User: What is the target, and what is its binding site like? Here are the sequences.

Target: MKTAAQLIRGQVFHERLRPTQHRFLYPIFCLRLNVERLHEIRVFGFGVNCWRPISLRTRDYGPKNGDDLALWMRGILAEHRIEADGDIYLQTFPRIFGFVFNPVSFWYCHDTQGGLRAVLAEVNNTFGETHRYLIATETGACIDNQTRIECLKMMHVSPFCLVQGHYEFGFNETPNQMANKTWVSINYFDEQGLLIKTGVGGKLEPLSSRNLWRAFLSQPLLTVGVFVRIHTEAFKLWRKRVPFFTQPASPSVALTVAKGLEGASAQNVSSSPISAQSSQSTVSSIKK

Starting binder: SKREKLLRQIEKQWKKTARIFKKLIDLIFAGADPKEIRRTEKKFVRAFRKYKKLVEEYLFPDN

The two are predicted to dock like this:
Amino acid sequence: MKTAAQLIRGQVFHERLRPTQHRFLYPIFCLRLNVERLHEIRVFGFGVNCWRPISLRTRDYGPKNGDDLALWMRGILAEHRIEADGDIYLQTFPRIFGFVFNPVSFWYCHDTQGGLRAVLAEVNNTFGETHRYLIATETGACIDNQTRIECLKMMHVSPFCLVQGHYEFGFNETPNQMANKTWVSINYFDEQGLLIKTGVGGKLEPLSSRNLWRAFLSQPLLTVGVFVRIHTEAFKLWRKRVPFFTQPASPSVALTVAKGLEGASAQNVSSSPISAQSSQSTVSSIKK
Amino acid sequence: SKREKLLRQIEKQWKKTARIFKKLIDLIFAGADPKEIRRTEKKFVRAFRKYKKLVEEYLFPDN
């Protein structure tokens, strides 16, 4: 029987290539949790939906209302006719002392043989907006290390200007004698080509009291200070731009389906009264 | 027992650390005086170091 929870000890990578190159590599840890077995997790100082130093709030994910995460994800899989009746793992950053900055979470959806059939990427911005990308192959075949799936993305650069680009997703698992490794890449392309490279991953370990706290307590306190300073700078820039951009009216959710050449498009529209917009994704798989 | 006393100390300390952390986050999002943010950050670091020692004693005791 597979464990209900895993710890990922690794790094996040971010590189913006234009207008000037800026590269960022940051040590992190995150969790990969079976959403049907959250109640089984017994780890010192960690809790689900309770006040603990390290925690997960199910209300932060999926429907964002506290409903059962597994039922919600099973519903999405059924709606898009994806056969993934095996385990569903949520990969995410936990809350630390009640706070989390969680730019992206991944729902890994497997068949009963352990093959990866779909990934839902749940992307959050600082304004409370959530964008979801349902990623699967056109034929329903397993996602493997050589699978690359594109997703068209429209971006607002002003109230009157929409810029077209696309994401490319890659998911890699590299077993070895020392440890299993996992890496997710998300690259963004604009009209001029590759603009942003991102990735997150590391070594997979069982989630245990010793492993979790060894990972958390070994992180330098400067890492917390850097995290705080990064958010301070983002807030300052946000304040200078608020009069120019329309305010988000409420959290919004949009679902983009990224299937191969035959993908169905599905769209959830949530917007402010000023900038209501429907979006549609065209999917292409990039093979080796 | 001694472990129960240590657990109570851990519970008390992480809650104190969490309160200071929340104050720090609130100050940052409010755009407060940088000197106040730095003072609160120092309080957080001290509280977290104390919490770290307690958890290390509980989970990774040296003899």

Advisor: The target is a DUF1365 family protein from Pseudomonadota. Its site is largely hydrophobic, combining loop residues such as Phe44, Trp51, Phe97 and Phe99 with helical residues such as Arg210, Trp213, Leu217 and Leu221. The 63-residue minibinder lays two helices across it. Every structure and effect described here comes from computational prediction, not measurement.

User: What do Glu41Asn and Val55Ile do together in the binder's second helix?

Advisor: They are predicted to improve binding. Asn41 gives up the glutamate's salt bridge to target Arg229. Ile55, one carbon larger than valine, keeps target Trp213 and Leu217 and also reaches Phe44. The pose shifts, bringing binder Phe29 against target Phe227 and binder Phe48 against target Leu217. Fuller hydrophobic packing may explain the gain, but neither mutation can be credited alone. This mutant becomes the parent, the design on which new mutations are made.

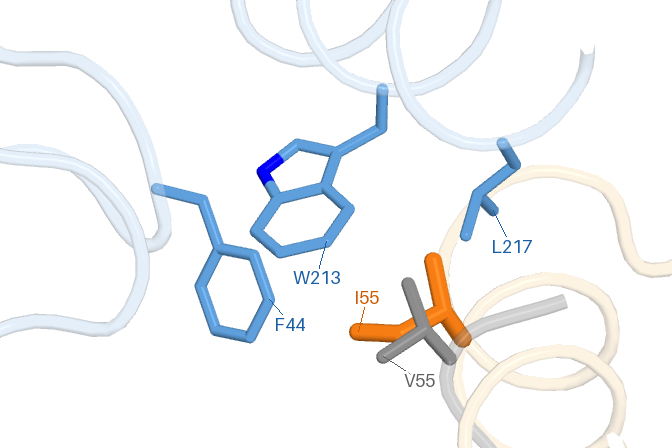
Val55Ile, with the old side chain in gray, the new one in orange, and target Phe44, Trp213 and Leu217 in blue. Throughout, dashed lines are the polar contacts of just the one model drawn; a bond that most other predictions lack is treated as absent in the text.

User: What about Lys52Phe, in the same helix?

Advisor: Predicted binding is greatly reduced. Lys52 lies against target Leu217, whereas the mutant cannot be placed reliably on the target. A rigid ring may fit poorly where a flexible chain sits. The parent keeps lysine.

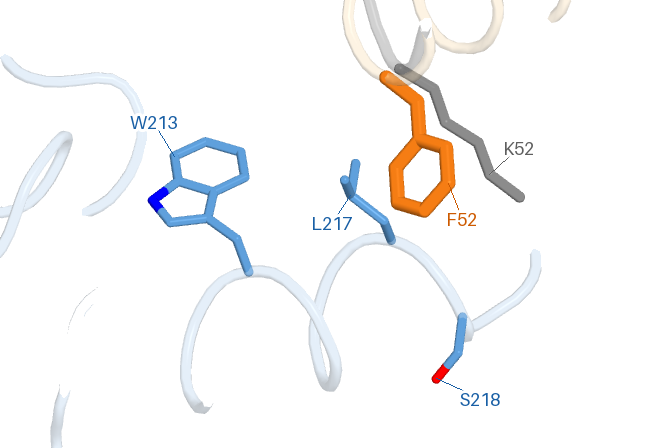
Lys52Phe laid onto the parent's pose, with target Trp213, Leu217 and Ser218.

User: And Phe60Asn, in the binder's tail?

Advisor: This mutant is predicted to bind far worse. Phe60 rests against target Arg210 and Arg214, while asparagine only grazes Arg210. Binder Leu59 also loses its contact with target Phe44 and its backbone hydrogen bond to Arg210, although binder Phe48 gains target Leu221. Aromatic rings pair well with arginine, so Phe60 probably anchors this end. It stays.

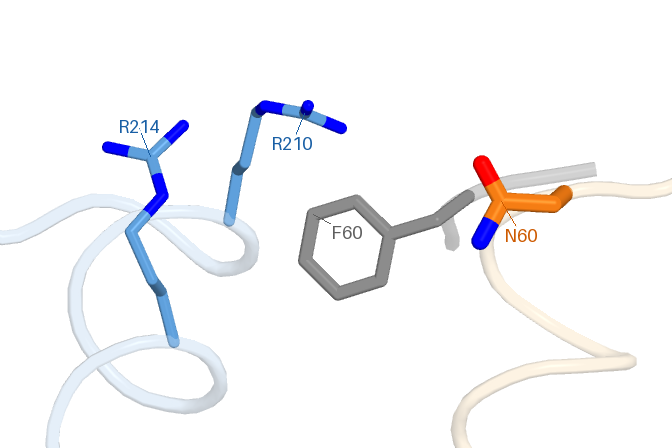
Phe60Asn beside target Arg210 and Arg214.

User: How does Phe29Lys fare in the first helix?

Advisor: It is expected to enhance affinity. Phe29 contacts target Phe227 and His231, while lysine finds no lasting partner in this mutant, so the contacts do not explain the gain. Lys29 is carried into the new parent.

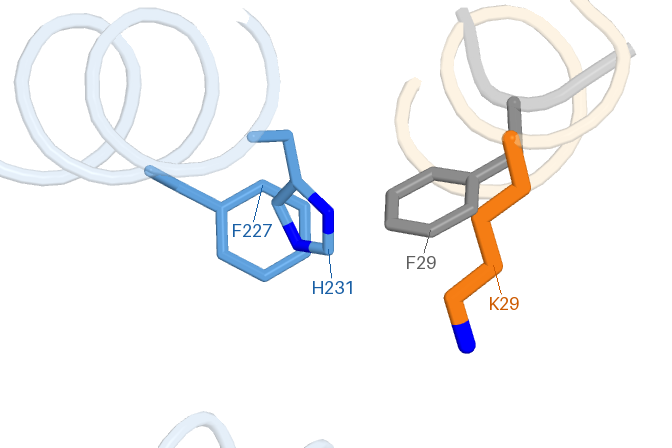
Phe29Lys with target Phe227 and His231.

User: What happens with Val45Leu, in the second helix?

Advisor: Predicted binding is essentially unchanged. Both side chains meet target Leu221, and leucine's extra carbon finds no new partner. The parent retains valine.

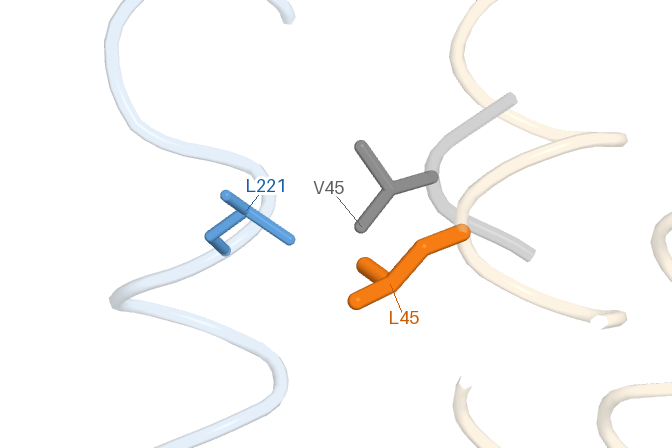
Val45Leu next to target Leu221.

User: And Glu56Ile, further along that helix?

Advisor: The mutant is predicted to bind about as well as the parent. Either residue only brushes target Leu217, which may be why trading a charge for a hydrophobic group matters little. Glu56 remains.

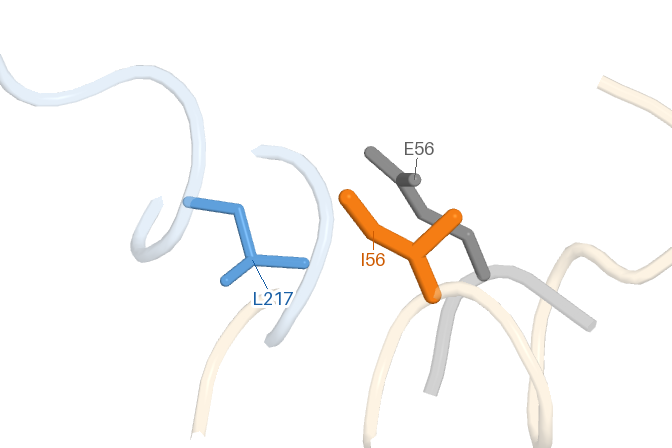
Glu56Ile near target Leu217.

User: What does Ile25Tyr do in the first helix?

Advisor: It is predicted to impair binding. Tyrosine keeps isoleucine's contact with target Phe99 and adds Thr232. Elsewhere, binder Ile10 gains target Phe44, and binder Leu59 gains target Ser209. These additions leave the loss unexplained, and show that touching more of the target need not help. Ile25 is kept.

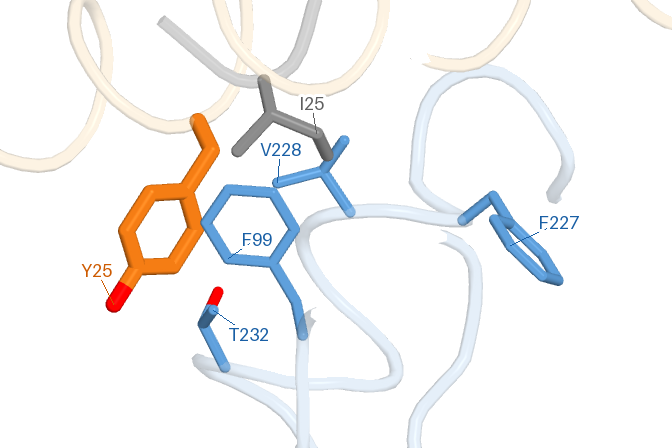
Ile25Tyr among target Phe99, Phe227, Val228 and Thr232.

User: How about Phe21Asn with Leu24Ala, also in the first helix?

Advisor: The pair brings a predicted loss of binding. Phe21 nestles against target Phe97 and Phe99, whereas asparagine hydrogen-bonds to the Phe97 backbone and to target Arg229. Binder position 24 has no stable contact either way. Among other rearrangements, binder Ile28 trades target Val228 for Glu233, binder Phe44 leaves target Phe97, and binder Ile55 leaves target Leu217. Hydrogen bonds seem a poor replacement for aromatic packing here, though Leu24Ala may contribute. Neither is adopted.

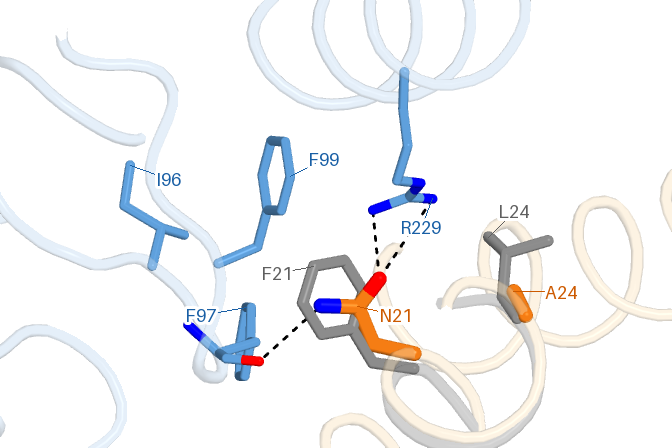
Phe21Asn and Leu24Ala, with the parent laid onto the new pose, beside target Ile96, Phe97, Phe99 and Arg229.

User: And Ala18Ile with Phe21Tyr?

Advisor: Together they are expected to reduce affinity sharply. In the parent, Ala18 and Phe21 both touch target Phe97, and Phe21 also meets Phe99. The mutant has no dependable bound arrangement. Both mutations add bulk and might crowd this target loop, but their effects cannot be separated. The parent stands.

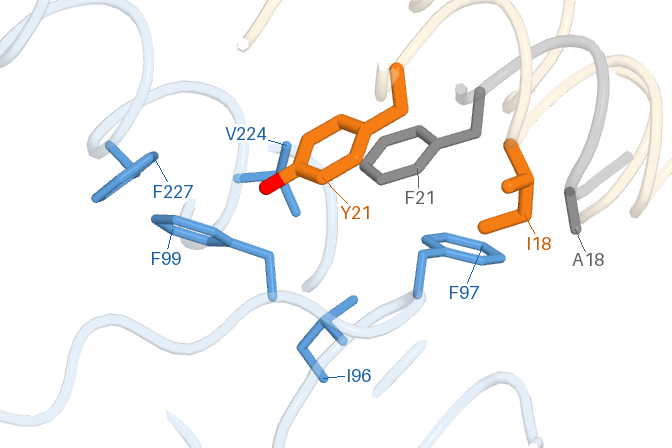
Ala18Ile and Phe21Tyr with target Ile96, Phe97, Phe99, Val224 and Phe227.

User: What about Leu59His, at the end of the second helix?

Advisor: The predicted loss is large. Leu59 sits against target Phe44 and Trp213 while its backbone hydrogen-bonds to Arg210. With histidine, the binder's placement becomes uncertain. A polar ring probably suits this hydrophobic patch poorly, and leucine stays.

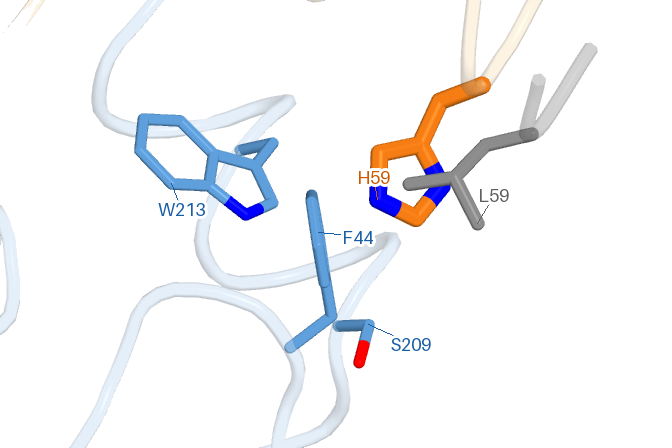
Leu59His beside target Phe44, Ser209 and Trp213.

User: How do Lys22His and Lys52Arg fare, one in each helix?

Advisor: This mutant is predicted to bind worse. Position 22 exchanges packing against target Phe99 for a hydrogen bond to the Phe97 backbone. Arg52 keeps lysine's contact with target Leu217 and adds a hydrogen bond to its backbone. The lost packing may outweigh the new bonds, but either mutation could be responsible. Both lysines remain.

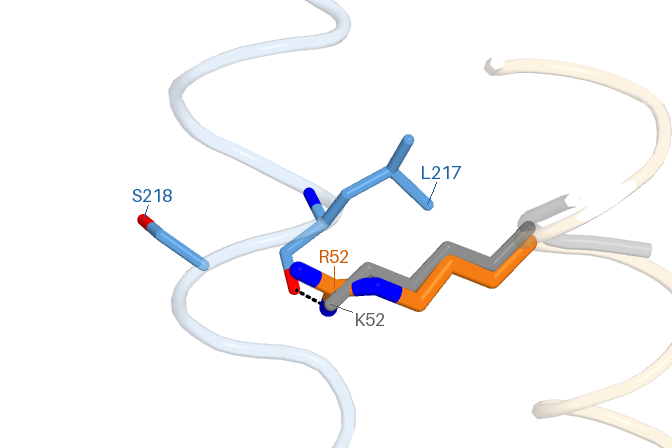
Lys52Arg with target Leu217 and Ser218.

User: What of Asn41Gln and Phe44Leu, in the binder's second helix?

Advisor: Predicted binding is reduced. Neither amide at position 41 engages the target consistently. The binder's Phe44 leans on target Phe97, but leucine only skims target Leu221 and Val224, and binder Phe21 loses Phe97 too. This suggests a disrupted aromatic cluster, although Phe44Leu is not tested alone. Neither mutation is kept.

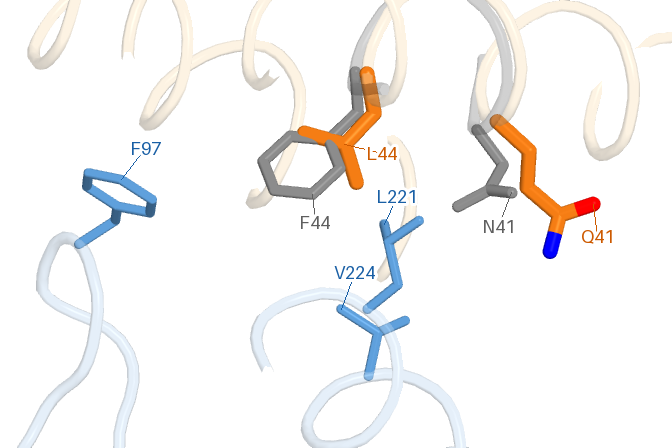
Binder mutations Phe44Leu and Asn41Gln with target Phe97, Leu221 and Val224.

User: And Lys15Ile in the first helix with Tyr58Trp in the second?

Advisor: They are predicted to impair binding. Position 15 hardly reaches target Trp51 with either side chain. Trp58 contacts target Phe44 as tyrosine does, but binder Ile55 loses that partner, while binder Leu59 gains target Ser209. The larger ring may disturb neighbouring packing, though Lys15Ile cannot be ruled out. The parent is retained.

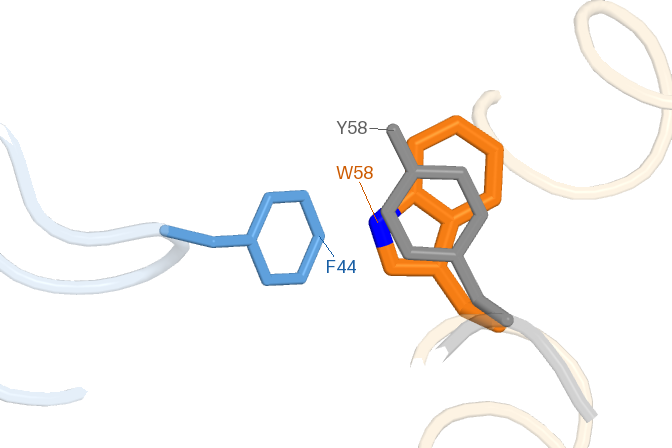
Tyr58Trp next to target Phe44.

User: What does Tyr58Asp do?

Advisor: Predicted binding falls steeply. Tyrosine lies against target Phe44, and with aspartate no reliable complex emerges. A short, charged side chain is presumably a poor partner for that nonpolar ring. Tyr58 stays.

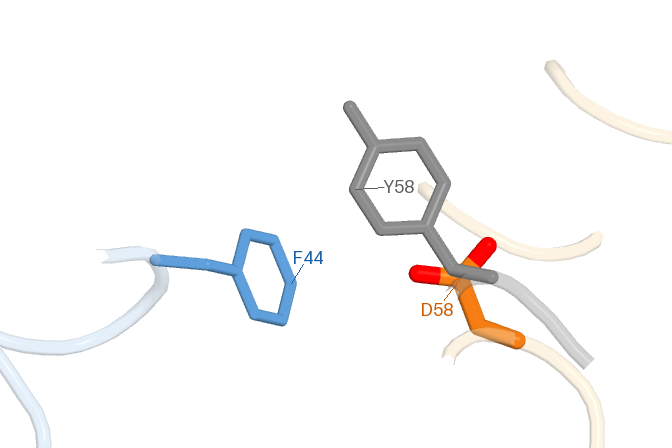
Tyr58Asp next to target Phe44.

User: How about Tyr51Phe, in the second helix?

Advisor: It gives a predicted gain in binding. Phenylalanine keeps tyrosine's contacts with target Phe97 and Trp213 and adds Pro53. Only a hydroxyl is removed, so the ring likely settles better into these hydrophobic surroundings without a polar group to accommodate. This mutant becomes the parent.

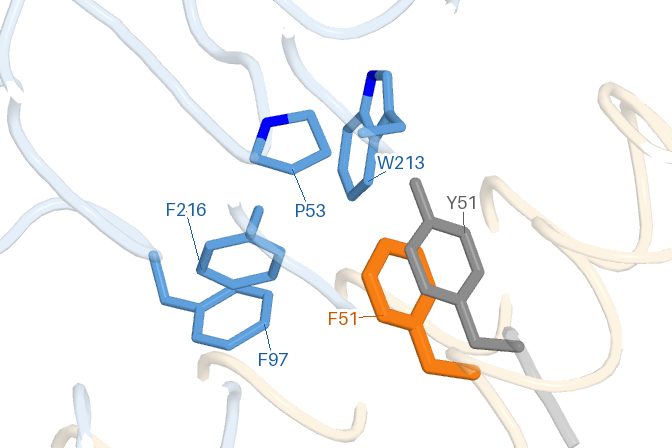
Tyr51Phe among target Pro53, Phe97, Trp213 and Phe216.

User: And Leu59Val?

Advisor: Expected affinity stays about the same. Valine preserves the contacts with target Phe44 and Trp213 and the backbone hydrogen bond to Arg210. It also rests against Arg210, and binder Phe60 gains target Trp213. Taken with Leu59His, this suggests that hydrophobic character matters more here than exact size. Leucine is retained.

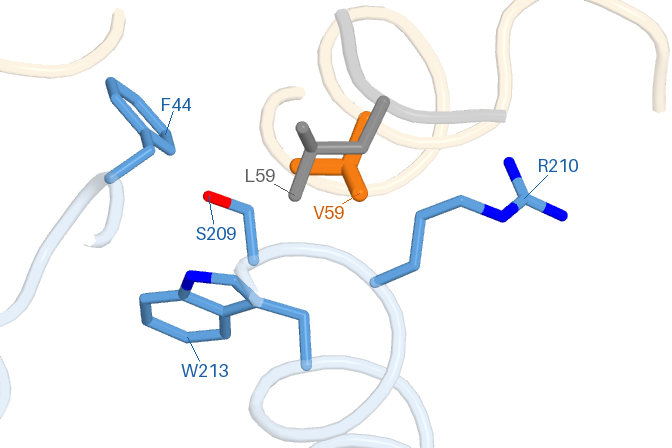
Leu59Val with target Phe44, Ser209, Arg210 and Trp213.

User: Which design is best overall?

Advisor: The one carrying Phe29Lys, Glu41Asn, Tyr51Phe and Val55Ile. It is predicted to bind far better than the start, with a confidently modelled interface in which Lys29 now touches target His231.

Final binder: SKREKLLRQIEKQWKKTARIFKKLIDLIKAGADPKEIRRTNKKFVRAFRKFKKLIEEYLFPDN

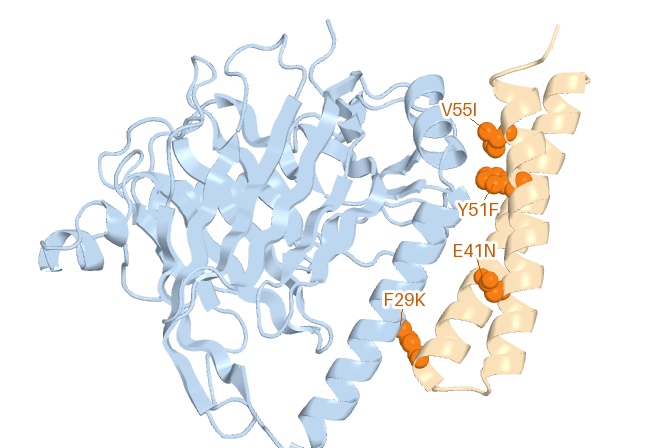
The whole final complex, with the target in pale blue, the binder in pale orange, and side chains that differ from the start as orange spheres.

User: So what does this target want from a binder?

Advisor: The predictions favor a closely fitted hydrophobic face. At its centre, binder Phe21, Phe44, Phe48 and Phe51 surround target Phe97, with phenylalanine preferred over tyrosine at 51. Small Ala18 sits alongside, and binder Trp14 covers target Trp51, Arg52 and Pro53, though the roles of Trp14 and Phe48 rest on modelled contacts alone.

Around target Phe44 and Trp213, they favor aliphatic side chains at binder positions 55 and 59 and tyrosine at 58, followed by Phe60 against the target's arginines. Lysine suits binder positions 29 and 52, while 45 and 56 tolerate the substitutions tried.

They argue against polar replacements at binder positions 58 to 60, phenylalanine at 52 and tyrosine at 25. Paired mutations also suggest caution about adding bulk beside target Phe97 or trading the packing there for hydrogen bonds.